Mutational analysis of a nanobody against an AraC/XylS-type helix-turn-helix protein

Target, an HTH araC/xylS-type domain-containing protein from Bacteroidota (possibly one domain of it): MLTIYNQTERISSNFKKLIFQNNFLESPSFFAKKLNISTSHLNDCVNSNTGKSVTYWLQNAMIVEAQRLLYYTDNDVKEIAYNLGFEDHSYFSRLFKKISNETPLSFRRKFRE

Starting nanobody (VHH), the binder: QVQLQESGGGLVQPGGSLRLSCAASGDISSIKVEGWYRQSPGKQRELVATILRSGKTIHVYSVKGRFTISRENAKNAWYLQMNSLKPEDTGVYYCHAILGPFDGSWGQGTQVTVSS

Computed backbone of the complex, before any changes:
Amino acid sequence: MLTIYNQTERISSNFKKLIFQNNFLESPSFFAKKLNISTSHLNDCVNSNTGKSVTYWLQNAMIVEAQRLLYYTDNDVKEIAYNLGFEDHSYFSRLFKKISNETPLSFRRKFRE
Amino acid sequence: QVQLQESGGGLVQPGGSLRLSCAASGDISSIKVEGWYRQSPGKQRELVATILRSGKTIHVYSVKGRFTISRENAKNAWYLQMNSLKPEDTGVYYCHAILGPFDGSWGQGTQVTVSS
Repeated sequence: MLTIYNQTERISSNFKKLIFQNNFLESPSFFAKKLNISTSHLNDCVNSNTGKSVTYWLQNAMIVEAQRLLYYTDNDVKEIAYNLGFEDHSYFSRLFKKISNETPLSFRRKFRE
Repeated sequence: QVQLQESGGGLVQPGGSLRLSCAASGDISSIKVEGWYRQSPGKQRELVATILRSGKTIHVYSVKGRFTISRENAKNAWYLQMNSLKPEDTGVYYCHAILGPFDGSWGQGTQVTVSS
């Protein structure tokens, strides 16, 4: 019992460390392969430990990087989205608003004056 | 698959210059975005500069005007010219390629140290 809980926490912690070490989203299968487990098992561990899916954490990490680029560059939203691998700029903007509670342009204006 | 190898790192005094090179091999036609990242010990890897298929570049403010990314398609390579180097530029520099949605490839890293 305790060993099972330790494995779930360890897998989730290692997943978060991988996200931290790599600023860009990789596919869920990349992380599962890196951790030498199935994608399904990774999802179960992360959901159990954090209450959020693997996909949520990857999307969240990508939006945090988008926030950084909005703050630290002059590039437009479309260029930033493309740089992060988002081919659908409308989807990127909706995801950004979902996670950040504001549009990319509003975010940039708020922190730049 | 794409394999990336950095070169050109080293020790340099403040105010000096270095030129980093990234050589790509494998399925290079899959590369959509070429870039450079850097990492200080204990910190998250951060973007330095990228170059898009259109030729448009992204440079973070901390390096804008000092660093220039460029691409040489004939050699399957891209470069980071780093001028006016500062101690805070010290770190491991990684080249990076985006191959598709949520799919990237990293080099192994090259150390850049800016110290008196």

The site comprised helical target residues, including Met62, Arg68, Glu79, Tyr82 and Asn83, and adjoining loops. The binder's CDR2 lay against target Glu79 to Asn83, its CDR3 reached Ser27 and Met62, and its framework met Phe20, Gln21, Arg68 and the stretch from Tyr72 to Asp74. Both chains are numbered sequentially, without an antibody numbering scheme.

All structures, and all gains, losses and neutral effects, were computed rather than measured. Each mutant was made from and compared with the working design, the best sequence up to that point. Mutations always refer to the binder.

1. Ile98Phe/Asp103Phe introduced two aromatic rings into CDR3. Ile98 had grazed target Asn83 and Gly85, and Asp103 had grazed target Leu25 and Glu26. Relative to the working design, predicted binding deteriorated, and the pair was discarded. The mutant could not be placed reliably on the target, so its contacts were unknown. The rings may have crowded the loop, but neither could be blamed individually.

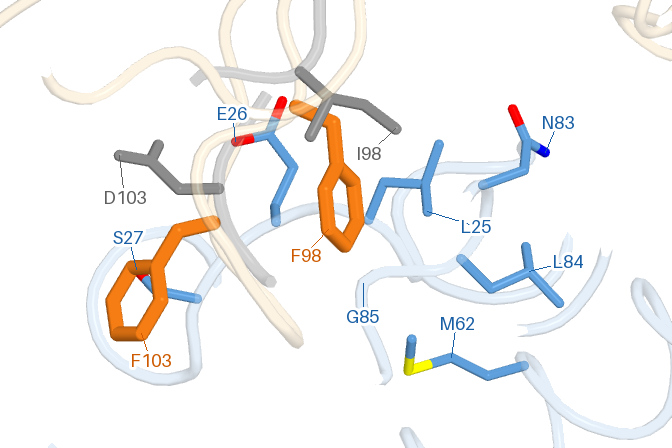
Ile98Phe/Asp103Phe near target Leu25, Glu26, Asn83 and Gly85, with old side chains in gray, new ones in orange and target residues in blue. Only one of the repeated predictions is pictured each time, with dashes for its possible hydrogen bonds; the description keeps to bonds found in a majority of the models.

2. Thr50Glu altered a CDR2 residue that had rested against target Asn83 and hydrogen-bonded to it. This variant was predicted to be a far weaker binder than the working design and was dropped. No dependable binding pose emerged. Glutamate is longer than threonine and costly to strip of water, so it probably fitted poorly in a close approach to a neutral amide.

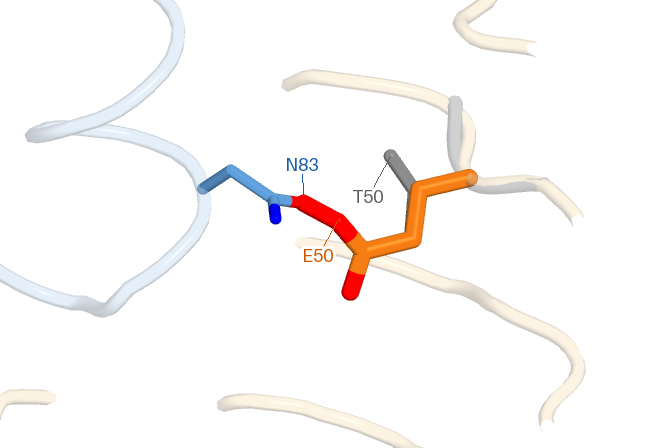
Thr50Glu beside target Asn83.

3. Ile98Pro replaced the CDR3 isoleucine that lightly touched target Asn83 and Gly85. Predicted binding went down sharply, and isoleucine was retained. The mutant's position on the target was uncertain. Proline restricts the backbone and lacks an amide hydrogen, so it may have distorted CDR3, which would matter even where the original side chain made little contact.

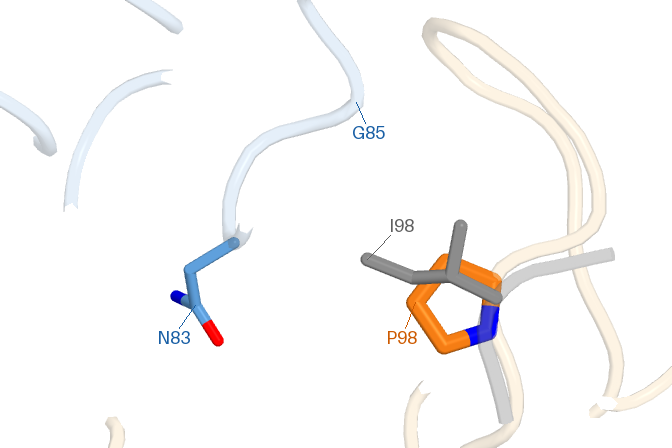
Ile98Pro laid onto the earlier design's pose, with target Asn83 and Gly85.

4. Thr50Ala trimmed the threonine that packed against and hydrogen-bonded to target Asn83. The binder was now expected to bind the target more readily, and this mutant became the working design. Ala50 only brushed Asn83, and the hydrogen bond was gone. Together with the glutamate result, this suggested that space at position 50 was limited and that a small side chain was worth more than the bond.

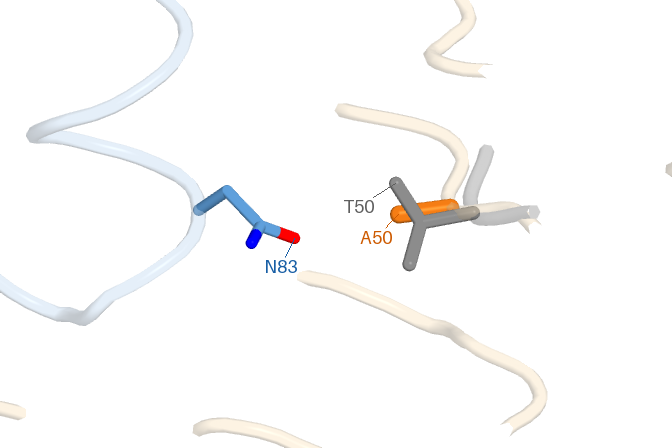
Thr50Ala next to target Asn83.

5. Thr57Ile/Ile58Thr exchanged neighboring CDR2 residues. The backbone of Thr57 had hydrogen-bonded to target Asn75, while Ile58 had lain against target Thr73, Asn75 and Asn83. With the exchange, the modelled binder held the target much less firmly, and it was not kept. Ile57 made no lasting contact. Thr58 still met Thr73 and Asn75 and hydrogen-bonded to the latter, but no longer reached Asn83. The new bond evidently did not offset the losses, which could not be apportioned between the mutations.

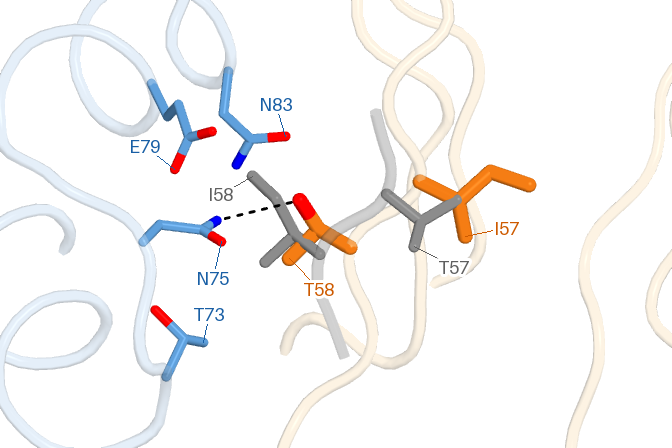
Thr57Ile/Ile58Thr with target Thr73, Asn75, Glu79 and Asn83.

6. Phe102Trp enlarged a CDR3 ring that sat against target Leu58, Gln59 and Met62, at a position whose backbone hydrogen-bonded to that of target Ser27. This binder was predicted to bind about as strongly as the working design, which kept phenylalanine. Trp102 reproduced the same contacts. The largely hydrophobic patch apparently had room for the larger ring but offered it nothing extra.

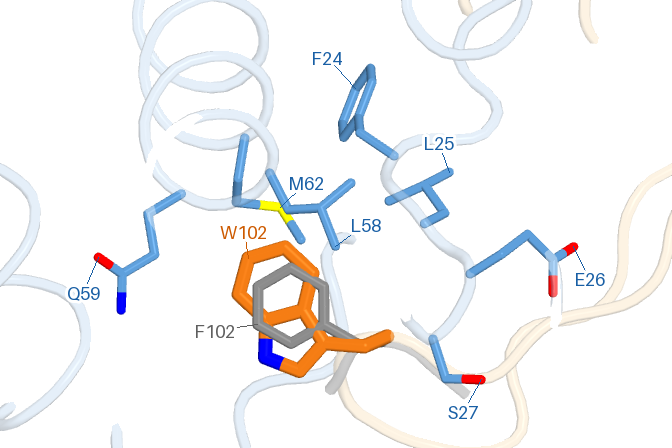
Phe102Trp among target Ser27, Leu58, Gln59 and Met62.

7. Gly100Thr added a side chain to a CDR3 position that skimmed target Gly85. Computed binding deteriorated relative to the working design, so glycine stayed. Thr100 touched Gly85 just as lightly, and the contacts did not explain the loss. The loop may have needed a backbone conformation that glycine adopts more easily.

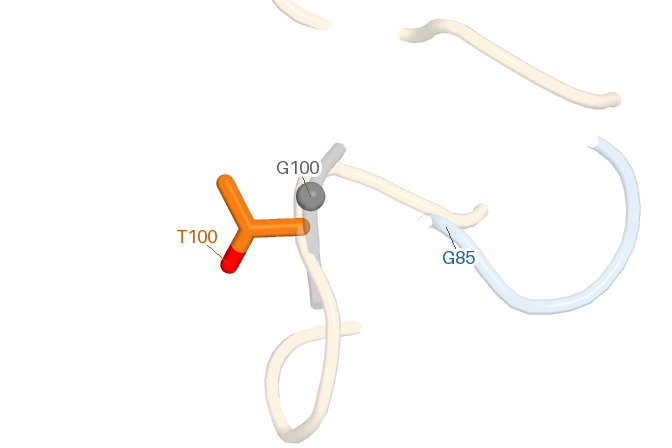
Gly100Thr near target Gly85.

8. Lys56Arg/Pro101Ile changed a CDR2 lysine that formed a salt bridge with target Glu79 and a CDR3 proline that rested on target Gly85. The variant was essentially no different from the working design in predicted binding and was not adopted. Arg56 preserved the salt bridge, as expected of another long cation. Ile101 contacted target Met62 and Phe86 and made a backbone hydrogen bond with Gly85, without a net benefit for the pair.

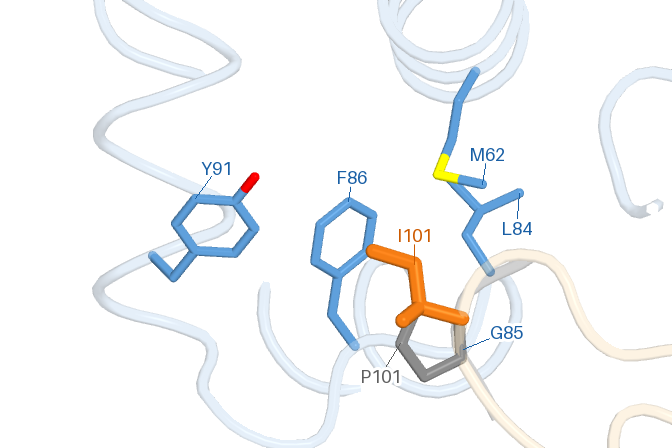
Pro101Ile with target Met62, Gly85 and Phe86.

9. Phe102Ile removed the ring that lay against target Leu58, Gln59 and Met62, at the position backbone-bonded to target Ser27. Predicted binding went down, and the mutation was rejected. Ile102 contacted target Pro28 and Met62, and the Ser27 bond disappeared. Isoleucine branches at the beta carbon, next to the main chain, and may therefore have disturbed the backbone pairing.

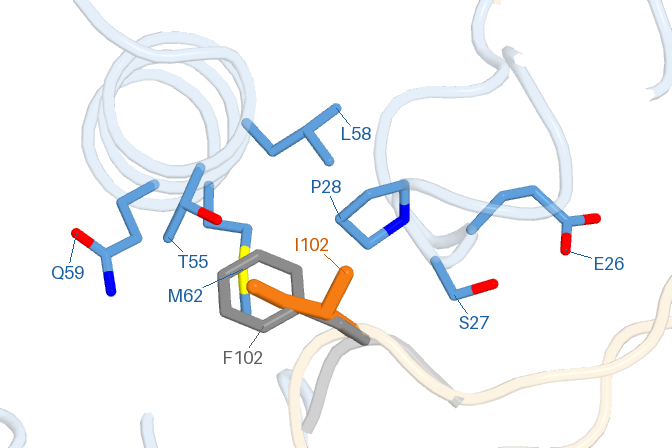
Phe102Ile near target Ser27, Pro28, Leu58 and Met62.

10. Val33Ser/Phe102Leu combined changes in CDR1 and CDR3. Val33 had leaned on target Tyr82 and Asn83, while Phe102 had covered target Leu58, Gln59 and Met62 and paired with the Ser27 backbone. The binder was now predicted to bind more readily, and both mutations entered the working design. Ser33 hydrogen-bonded to Asn83, and Leu102 kept the Ser27 bond and the packing against Leu58 and Met62. In the framework, Gln39 gained a hydrogen bond to the target Gln21 backbone, while the Arg45 backbone lost one to target Asn22. A hydroxyl suits an amide, and leucine suits an aliphatic patch, but neither mutation was tested alone.

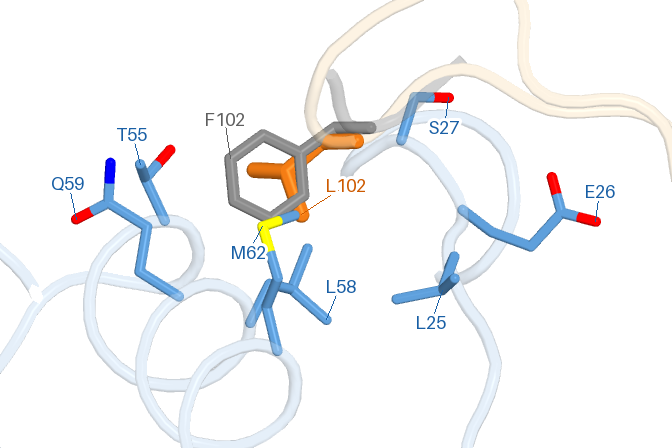
Phe102Leu with target Ser27, Leu58 and Met62.

11. Pro101Ile, this time alone, replaced a proline that now lay against target Gly85 and Phe86. With it, the modelled binder held the target about as firmly, and proline was retained. Ile101 reached target Met62, Phe86 and Tyr91, while binder Gln39 lost its bond to the target Gln21 backbone. The wider hydrophobic contact may have been offset by that loss or by giving up proline's rigidity.

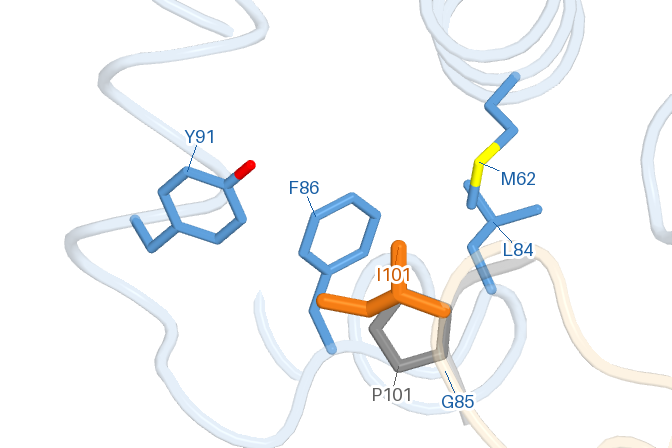
Pro101Ile among target Met62, Phe86 and Tyr91.

12. Leu102Ile substituted an isomer for the leucine that contacted target Leu58 and Met62 and paired with the Ser27 backbone. This binder was computed to bind more weakly than the working design and was set aside. Ile102 touched target Thr55, Leu58 and Met62 but again lacked the Ser27 bond, and binder Arg53 lost contact with target Tyr82. Since the isomers are similarly hydrophobic, the result pointed to beta-branching as the likely problem.

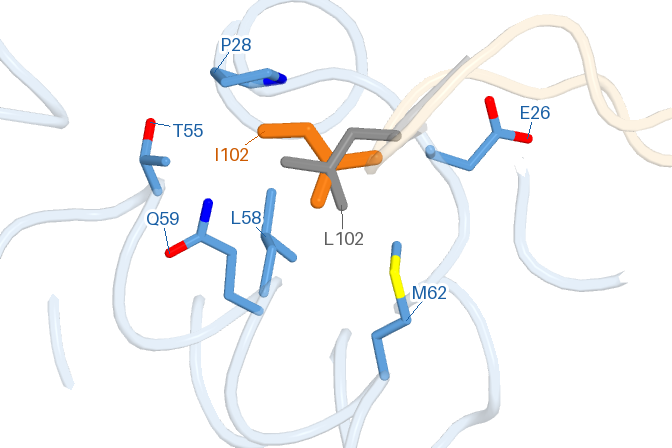
Leu102Ile beside target Thr55, Leu58 and Met62.

13. Arg53Tyr/Asp103Tyr replaced a CDR2 arginine lying against target Tyr82 and a CDR3 aspartate at the edge of target Leu25. Predicted binding deteriorated greatly, and the working design stood. Tyr53 found no stable partner, and Tyr103 remained marginal to Leu25. Binder Ser33, Gln39 and Gln44 lost their hydrogen bonds to target Asn83 and the Gln21 and Phe20 backbones, respectively. Such scattered losses suggested a shift of the whole binder, which either mutation might have caused.

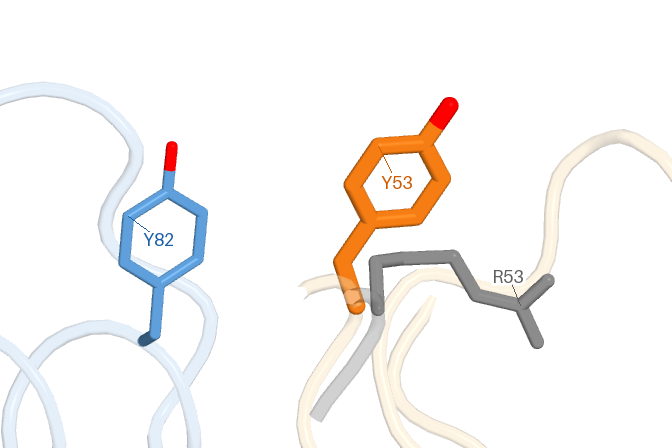
Arg53Tyr beside target Tyr82.

14. Gly104Trp placed a large ring where CDR3 had only brushed target Leu25 and Glu26. The variant's predicted binding was about the same as that of the working design, and it was not carried forward. Trp104 settled against target Leu25 and Leu84, binder Ile98 reached Leu84, and binder Tyr37 contacted and hydrogen-bonded to target Glu65. However, binder His96 and Ile98 left Leu25, and binder Trp106 lost its bond to Glu26. The ring seemed to trade one set of contacts for another.

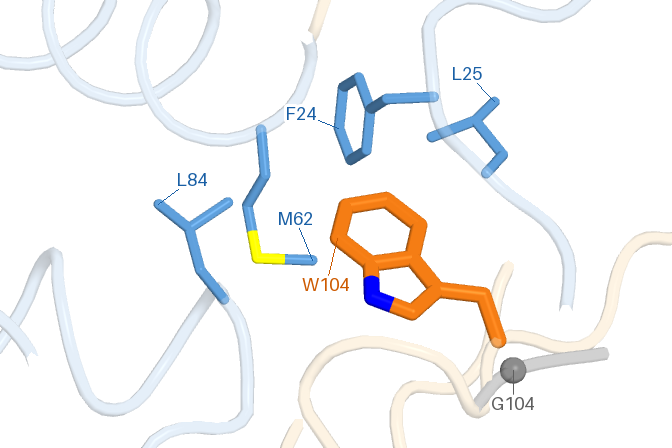
Gly104Trp near target Phe24, Leu25, Met62 and Leu84.

15. Ile98Thr made a CDR3 side chain, by then resting against target Leu25, smaller and polar. Predicted binding went up, and the mutant became the working design. Thr98 hydrogen-bonded to the target Asn83 backbone, and binder Asp103 gained a backbone hydrogen bond with Leu25, although binder Gln44 lost its bond to the target Phe20 backbone. Threonine probably kept a similar branched shape while supplying a hydroxyl to a polar backbone group that isoleucine could not satisfy.

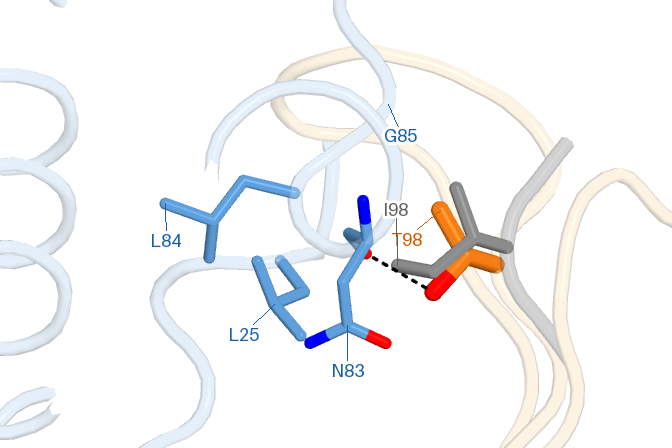
Ile98Thr with target Leu25, Asn83, Leu84 and Gly85.

16. Thr98Tyr/Leu102Tyr changed the threonine bonded to the target Asn83 backbone and the leucine seated on target Leu58 and Met62. The binder was now expected to bind far less readily, and neither mutation was kept. Tyr98 instead lay against target Gly85 and bonded to its backbone. Tyr102 kept its backbone bond to target Ser27 and touched Gln59 and Met62, but not Leu58. Binder Ser33, Pro101 and Trp106 lost interactions with target Asn83, Phe86 and Glu26, respectively. Because other rings had been tolerated at 102, crowding at 98 was plausible but unproven.

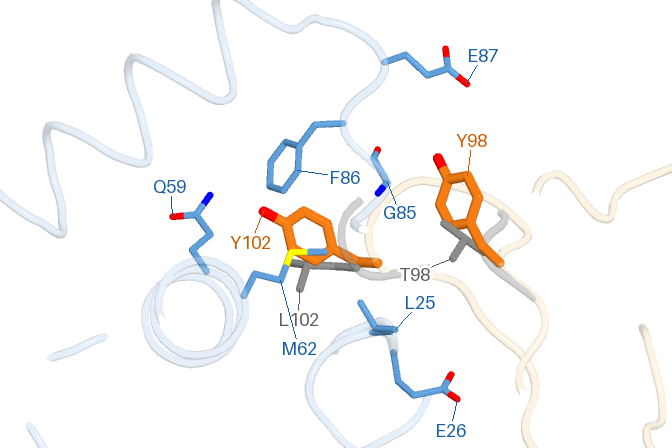
Thr98Tyr/Leu102Tyr near target Gln59, Met62, Gly85 and Phe86.

17. Lys32Asn/Thr98Asp removed a CDR1 lysine salt-bridged to target Glu87 and the hydroxyl bonded to the target Asn83 backbone. The modelled binder held the target far less firmly and was discarded. It had no trustworthy pose. Asparagine cannot form a salt bridge, and aspartate cannot ordinarily donate a hydrogen bond to a backbone carbonyl, so either mutation could have contributed.

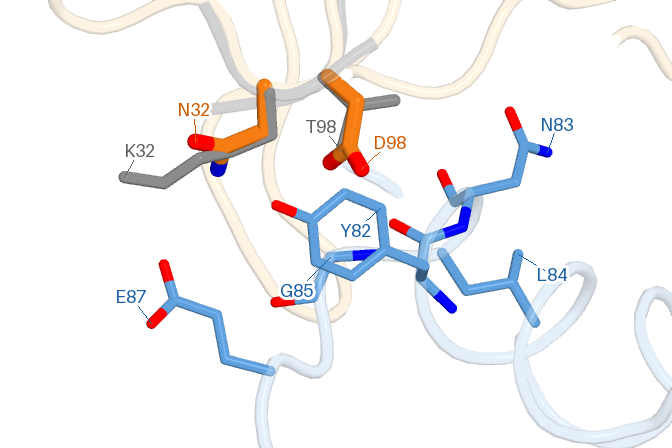
Lys32Asn/Thr98Asp laid onto the earlier design's pose, with target Asn83, Gly85 and Glu87.

18. Leu102Glu put a charge at the position that contacted target Leu58 and Met62 and paired with the Ser27 backbone. This binder was predicted to bind much more weakly than the working design, so leucine remained. Glu102 retained those contacts and added a hydrogen bond to target Gln59, while binder Asp103 lost its backbone bond with target Leu25. The cost of holding a carboxylate against a hydrophobic patch probably outweighed the new bond.

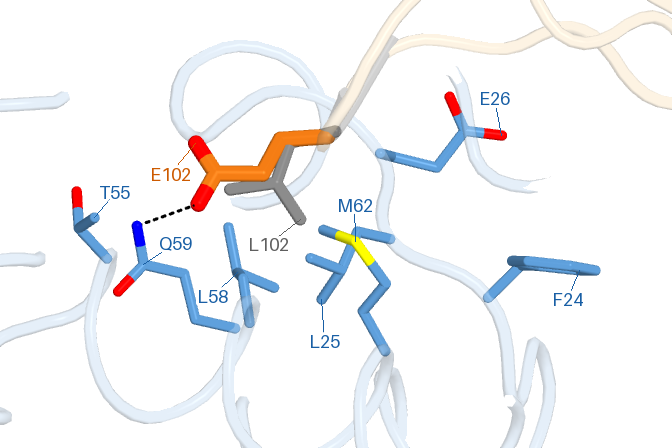
Leu102Glu among target Leu25, Leu58, Gln59 and Met62.

The best design overall was mutant 15, carrying Val33Ser/Thr50Ala/Ile98Thr/Phe102Leu. It was predicted to bind far better than the starting nanobody, and its interface was modelled with confidence.

Final sequence: QVQLQESGGGLVQPGGSLRLSCAASGDISSIKSEGWYRQSPGKQRELVAAILRSGKTIHVYSVKGRFTISRENAKNAWYLQMNSLKPEDTGVYYCHATLGPLDGSWGQGTQVTVSS

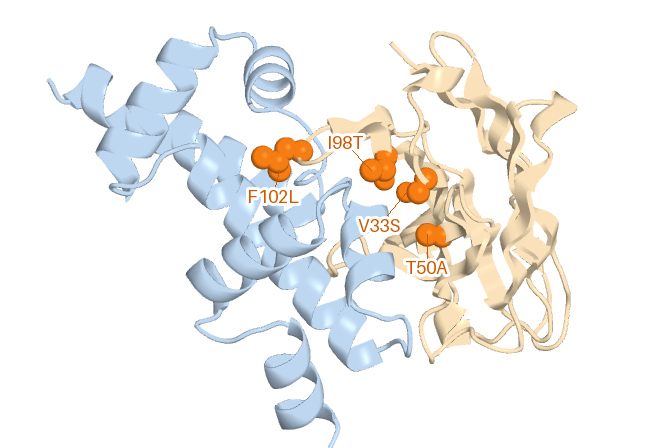
The whole final complex, with the target in pale blue, the binder in pale orange and side chains that differ from the start as orange spheres.

The predictions favored small side chains around target Asn83: alanine at binder position 50, threonine at 98 to bond with the target backbone, and serine at 33, although serine was introduced only alongside Leu102. At 102 they favored a hydrophobic residue without beta-branching, which could cover target Leu58 and Met62 while its backbone paired with Ser27.

The best model also kept binder Lys32 and Lys56 opposite target Glu87 and Glu79, Arg53 against Tyr82, and Thr57 and Ile58 at Asn75. These were changed only in pairs, so their individual worth remained uncertain. Binder Leu52 against target Glu79, Tyr82 and Asn83 was never varied. Nor were the framework contacts, including binder Glu46 with target Arg68, and binder Tyr61 and Lys64 with target Asp74.

The predictions disfavored glutamate at binder positions 50 and 102, isoleucine at 102, proline at 98 and threonine in place of Gly100. Paired mutations that put a ring or aspartate at 98, or a ring at 103, also fared poorly. Extra hydrophobic bulk at 101, 102 or 104 was tolerated but brought no predicted gain.